The starting design is a nanobody that sits against a group of loops, rich in acidic and aromatic residues, on a hydrolase from Halobacteria. Every structure and every effect on binding described here comes from computation, not from experiment.

Target sequence: MSVDYDSLAFERLGHASVRIETDDGTVVYVDPWSDVLEGEPGDGDVVFVTHDDFDHYDPDAIEAVAGKDATVAVYEDVDTADLTFDVVDLPYEGEVTVDGIDVRTVPAYNDPGGDHVDDDGEPFHADGEVIGLILDLEGTTVYVPSDTDFLPHHEGIRADVFVPPIGGHFTMDRHEAADFARSVEPELVLPVHYDTFDPIETDPEAFASDVEDAGIRVELF

Starting design: EVQLVESGGGLVQPGGSLRLSCAASGFDIDLYVMSWVRQAPGKGLEWIGRIYQPGTTDYNPSLESLVTISRDNSKNTLYLQMNSLRAEDTATYYCARGLPLKRRPLGGLNYWGQGTTVTVSS

Co-folded model of the target and the binder:
Amino acid sequence: MSVDYDSLAFERLGHASVRIETDDGTVVYVDPWSDVLEGEPGDGDVVFVTHDDFDHYDPDAIEAVAGKDATVAVYEDVDTADLTFDVVDLPYEGEVTVDGIDVRTVPAYNDPGGDHVDDDGEPFHADGEVIGLILDLEGTTVYVPSDTDFLPHHEGIRADVFVPPIGGHFTMDRHEAADFARSVEPELVLPVHYDTFDPIETDPEAFASDVEDAGIRVELF
Amino acid sequence: EVQLVESGGGLVQPGGSLRLSCAASGFDIDLYVMSWVRQAPGKGLEWIGRIYQPGTTDYNPSLESLVTISRDNSKNTLYLQMNSLRAEDTATYYCARGLPLKRRPLGGLNYWGQGTTVTVSS
């Protein structure tokens, strides 16, 4: 299902894989994943990858969505030896321009004192392993925080469109994501990263109601 | 204590099939990326494939038609099914635990079993 905001059209391929099309016809993919992708669209002008988890970094999916002259921009900590593309490196925290798109990267990780840990007590996403993306597309800012908890350094971040994980277990749950949404104060929230696996099942309508009570539009796409 | 114990190796005829097992203890295998790796005599390590937390699998392209990885979470056991075996498949086969969620080459395999030897010979 496609959701329009300003000059942008958003499509969730599934899970955390998002396609964004601009008015001038630029197509952007974030974290394409073969398990949710249909066919080989080959229409992507820019492909972003936030980290090296299997559901966010998928060389076959990148090949399937990338157009002839696509730019593939990947967080610099990701080992891309299995890609056939030249890669533009994205820093852990900073600002870069990718094919005329201004990108700000934001550290993303699980709270070290929190509950999102493996059997050894290690965070599923340690500091340094994941980036969030703030994309400026035709004057509209789109924040994809990726696999993170809501952390103190997120205070003060603003964006027009916010694309949070809500599934819990590996990432923030729907309650924490609603708090994060209220902090970002976006015009539109597009939740991702839920119901794909049993451990990340949640209630997306309850999430939407919680956020809408704060006057923020939510679309379940 | 994390332990991985492979079993099911032995002598098999060319064209035969074999299923290897890897019994894990000290952790839940469905919370980690689990891999099979082999080493032929006098050769380096060759990654065979892996299974991710939800059960999705990923294989070395050169072996994909010959192998299947599965697991039984209730037994905390990983399996490698091998078919149409050839003399060149003679190797020591290891199971190994990777970091949770991570899609990486051989890097990040932090616990290994002792291995089980498969010999393909007439």

Residues are numbered sequentially along each chain, not by an antibody scheme. The binder's CDR3 supplies positive charge: K102 forms salt bridges with target D52, D53 and E129, R104 with target D52, and R97 with target D120. In the same loop, L101 and R103 make backbone hydrogen bonds to target F54 and D52, respectively. From CDR2, Y52 and P54 rest against target F54, while Y32 of CDR1 lies on target D118 and D119. Each mutant is compared with the parent sequence, meaning the best design up to that point.

## Mutant 1: K102H and R104K

Carrying K102H and R104K, the binder is predicted to interact with the target far more weakly than the parent sequence does. Both original residues pair with target D52, and K102 also reaches target D53 and E129. The mutant has no reliable pose. A shorter, mostly neutral histidine probably serves this acidic cluster poorly, although the effects of the two mutations cannot be separated.

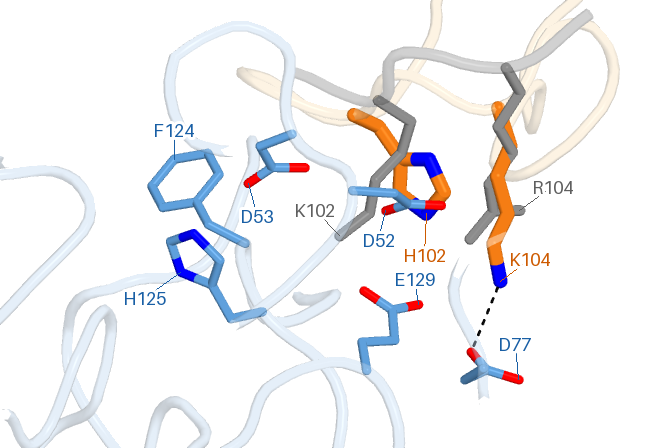
K102H and R104K near target D52, D53 and E129, with old side chains in gray, new ones in orange and target residues in blue. These views use one predicted model apiece and draw its polar contacts as dashes; the discussion ignores those that don't recur across predictions.

## Mutant 2: Q53R and R97E

When Q53R and R97E are introduced, the modelled complex is much weaker. In the parent, binder Q53 only grazes target F54, whereas R97 pairs with target D120. Reversing that charge could turn attraction into repulsion, but the mutant cannot be placed with confidence, and Q53R may also contribute.

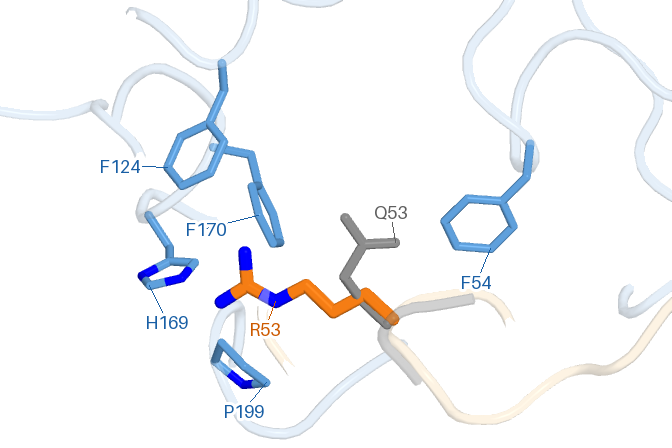
Q53R, laid onto the parent's pose, with target F54, H169 and F170.

## Mutant 3: Y32F

Due to Y32F, the predicted interaction is severely undermined. The tyrosine packs against target D118 and D119, and phenylalanine lacks only its hydroxyl. This suggests that the hydroxyl matters beside the two carboxylates, though no dependable pose is available to show how.

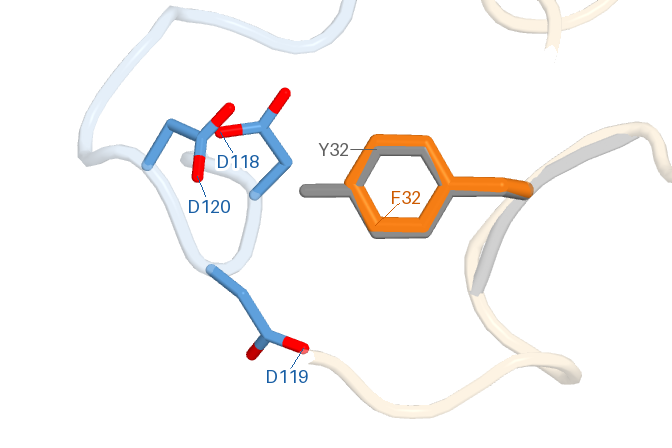
Y32F, laid onto the parent's pose, with target D118, D119 and D120.

## Mutant 4: Y32K

Carrying Y32K, the modelled complex appears far less stable than that of the parent sequence. Lysine might seem a natural partner for target D118 and D119, yet no convincing binding mode emerges. Positive charge apparently cannot stand in for a ring bearing a hydroxyl.

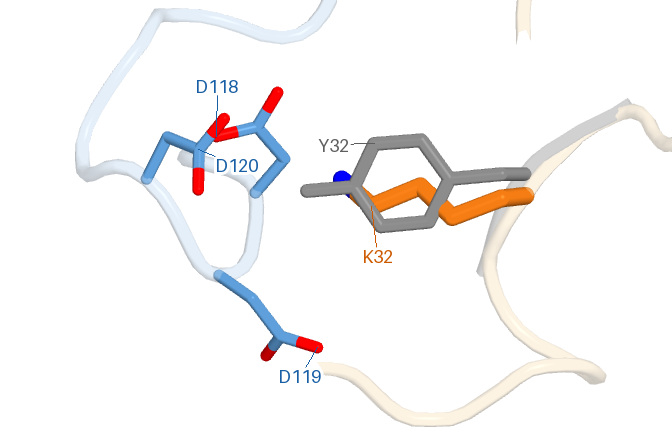
Y32K, superimposed on the parent's pose, beside target D118, D119 and D120.

## Mutant 5: Y32F and P54V

With Y32F and P54V, the binder is expected to hold the target much more weakly than the parent sequence does. Binder P54 originally packs against target F54 and F197, while the mutant's placement is uncertain. Because Y32F alone causes a large predicted loss, this pair says little about valine.

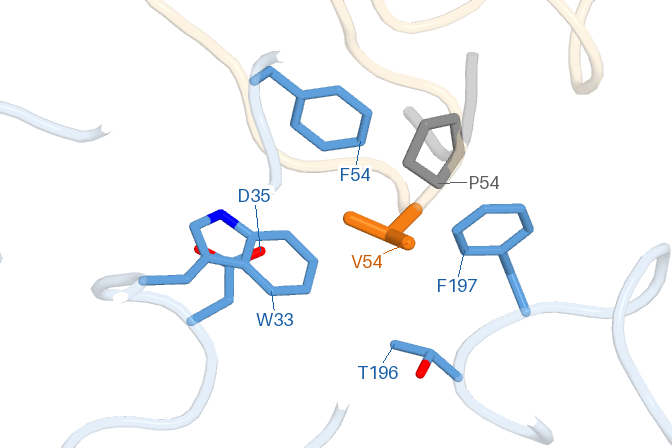
P54V with target W33, F54 and F197.

## Mutant 6: L101F

When L101F is introduced, the predicted complex is weaker. Like leucine, the phenylalanine touches target D53 and F170 and keeps the backbone hydrogen bond to target F54, but it also reaches target D55 and F197. The binder shifts, gaining a salt bridge from R97 to target D119 while its P54 leaves target F54. The larger ring may fit only by displacing its surroundings, so new contacts need not bring improvement.

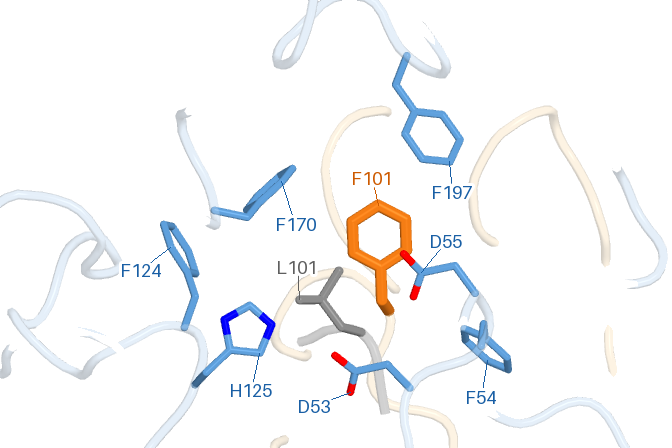
L101F among target D53, F54, D55, F170 and F197.

## Mutant 7: Q53L and L99H

Due to Q53L and L99H, the computed interaction is reinforced. Where glutamine only brushes target F54, binder L53 packs against both F54 and F170 of the target. Binder H99 lightly touches target F124, whereas L99 has no lasting contact. Elsewhere, binder Y32 gains a hydrogen bond to target D119, and binder D28 loses both its backbone bond to that aspartate and the close approach of their like charges. Leucine on an aromatic patch is a plausible cause, but neither mutation is tested alone. Both enter the parent sequence.

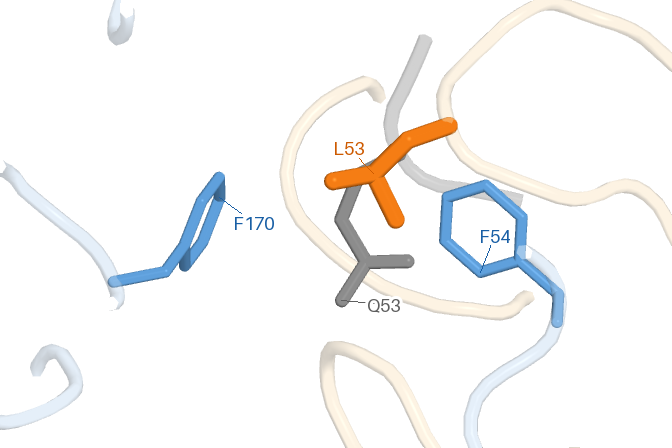
Q53L beside target F54 and F170.

## Mutant 8: L101H

Carrying L101H, the complex is predicted to be far less stable than that of the parent sequence. The leucine nestles against target D53, H125 and F170, and histidine yields no trustworthy pose. Together with L101F, this suggests that the site suits an aliphatic side chain better than a ring.

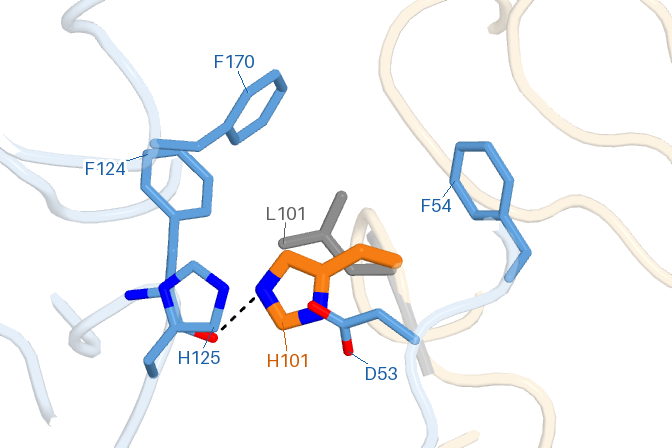
L101H among target D53, F54, H125 and F170.

## Mutant 9: R104L

Carrying R104L, the binder forms a stronger predicted interaction than the parent sequence does. The salt bridge to target D52 disappears, and leucine makes no persistent contact in its place. Binder R103 rearranges, giving up its backbone bond to target D52 and its packing on target Y57 and P59 for a hydrogen bond to the Y57 backbone. The benefit may be indirect, as the contacts do not clearly explain it. R104L is carried forward.

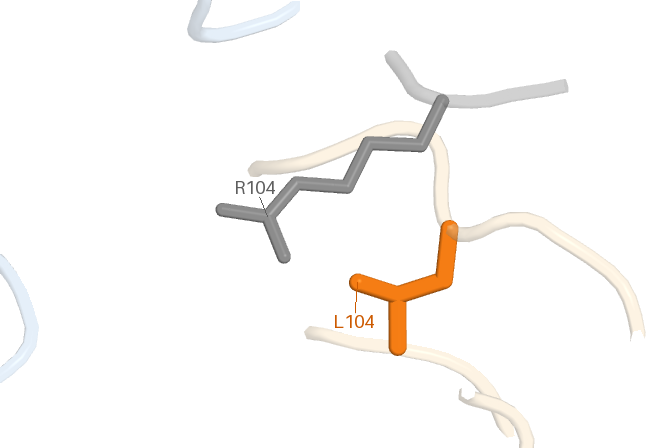
R104L, with the old binder laid onto the new pose and no target residue close enough to draw.

## Mutant 10: K102N

When K102N is introduced, the modelled complex is far weaker. Lysine bridges target D52, D53 and E129, whereas the short, neutral asparagine finds no steady partner. New contacts from binder R97, H99 and P100 do not compensate, which points to a need for both reach and positive charge here.

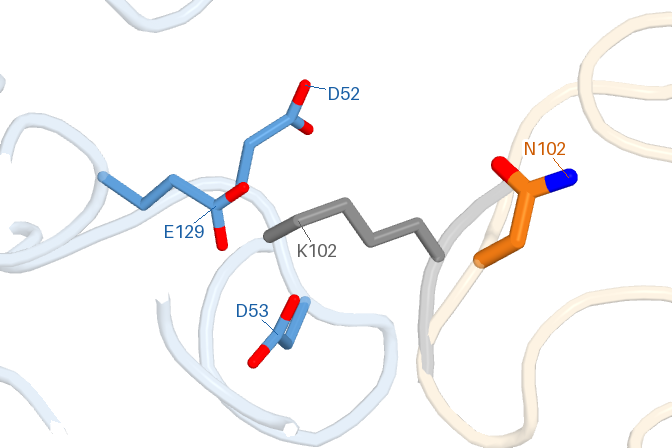
K102N with target D52, D53 and E129.

## Mutant 11: R103Y

Due to R103Y, the predicted interaction is greatly weakened. Arginine packs on target F54 and hydrogen-bonds to the backbone of target Y57. Tyrosine instead lies against target Y57 and P59, with a backbone bond to target D52. Binder P54 also loses touch with target F54, so poorer coverage of that ring may account for the loss.

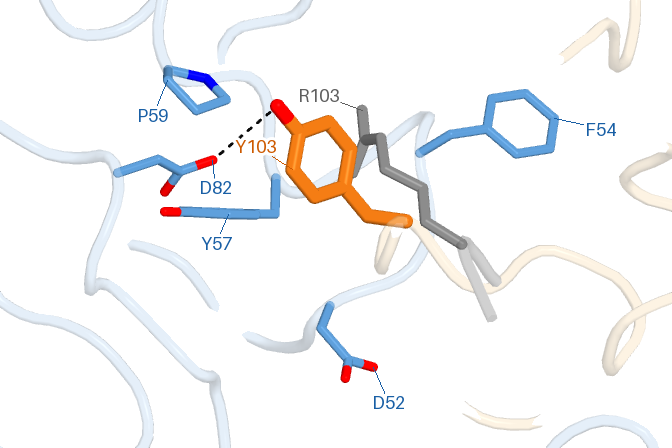
R103Y near target D52, F54, Y57 and P59.

## Mutant 12: Y52F

Carrying Y52F, the computed complex appears less stable than that of the parent sequence. Either ring packs against target F54, but other contacts change: binder K102 loses its salt bridge to target D53, and binder L31 leaves target P199. The hydroxyl may help position the binder's loops, although no direct contact shows this.

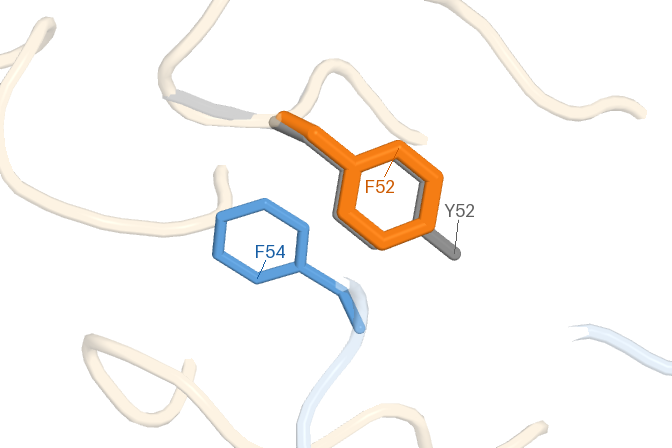
Y52F beside target F54.

## Mutant 13: P54E

With P54E, the binder's predicted interaction is weaker than that of the parent sequence. Proline rests on target W33, F54 and F197. Glutamate keeps the contacts with target W33 and F197, but loses F54 and brings its negative charge close to target D35. Reduced packing and repulsion probably both contribute.

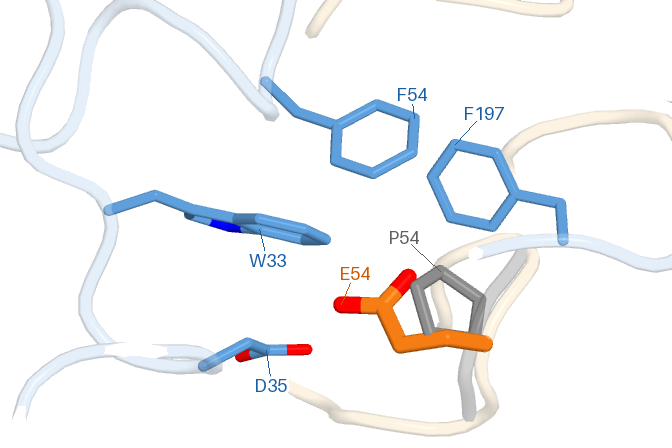
P54E among target W33, D35, F54 and F197.

## Mutant 14: V33I

When V33I is introduced, the modelled complex is tighter. Valine packs against target F54, while the larger isoleucine only skims it, so the contacts do not explain the gain. V33I is kept.

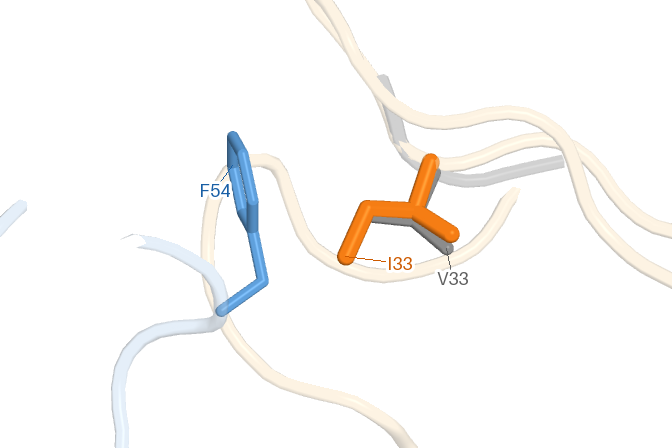
V33I beside target F54.

## The resulting design

The best design overall is mutant 14, which carries V33I, Q53L, L99H and R104L and is predicted to bind far better than the starting design.

Final sequence: EVQLVESGGGLVQPGGSLRLSCAASGFDIDLYIMSWVRQAPGKGLEWIGRIYLPGTTDYNPSLESLVTISRDNSKNTLYLQMNSLRAEDTATYYCARGHPLKRLPLGGLNYWGQGTTVTVSS

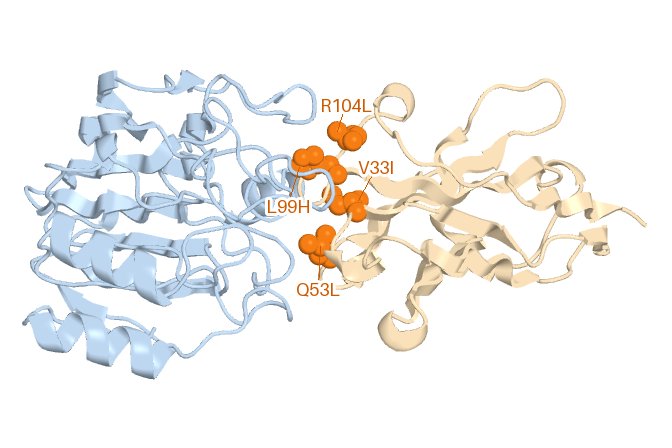
The whole final complex, with the target in pale blue, the binder in pale orange and the side chains that differ from the start as orange spheres.

Against this target, the predictions favor well-placed positive charges alongside nonpolar packing. Binder K102 provides a long cationic side chain for target D52, D53 and E129, and R97 pairs with target D120, though its contribution is not isolated. Arginine is preferred to tyrosine at binder position 103. Charge is not useful everywhere, since leucine outperforms a salt-bridging arginine at position 104.

For the aromatic surface formed by target W33, F54, F170 and F197, the predictions favor leucine at binder position 101, proline at 54, isoleucine at 33 and leucine at 53, the last tested only together with H99. They also favor tyrosine at binder positions 32, which hydrogen-bonds to target D119, and 52, which covers target F54. The changes to avoid are removing either hydroxyl, putting a ring at 101, replacing K102 with a short neutral residue, and placing an acidic side chain beside target D35 or, probably, D120.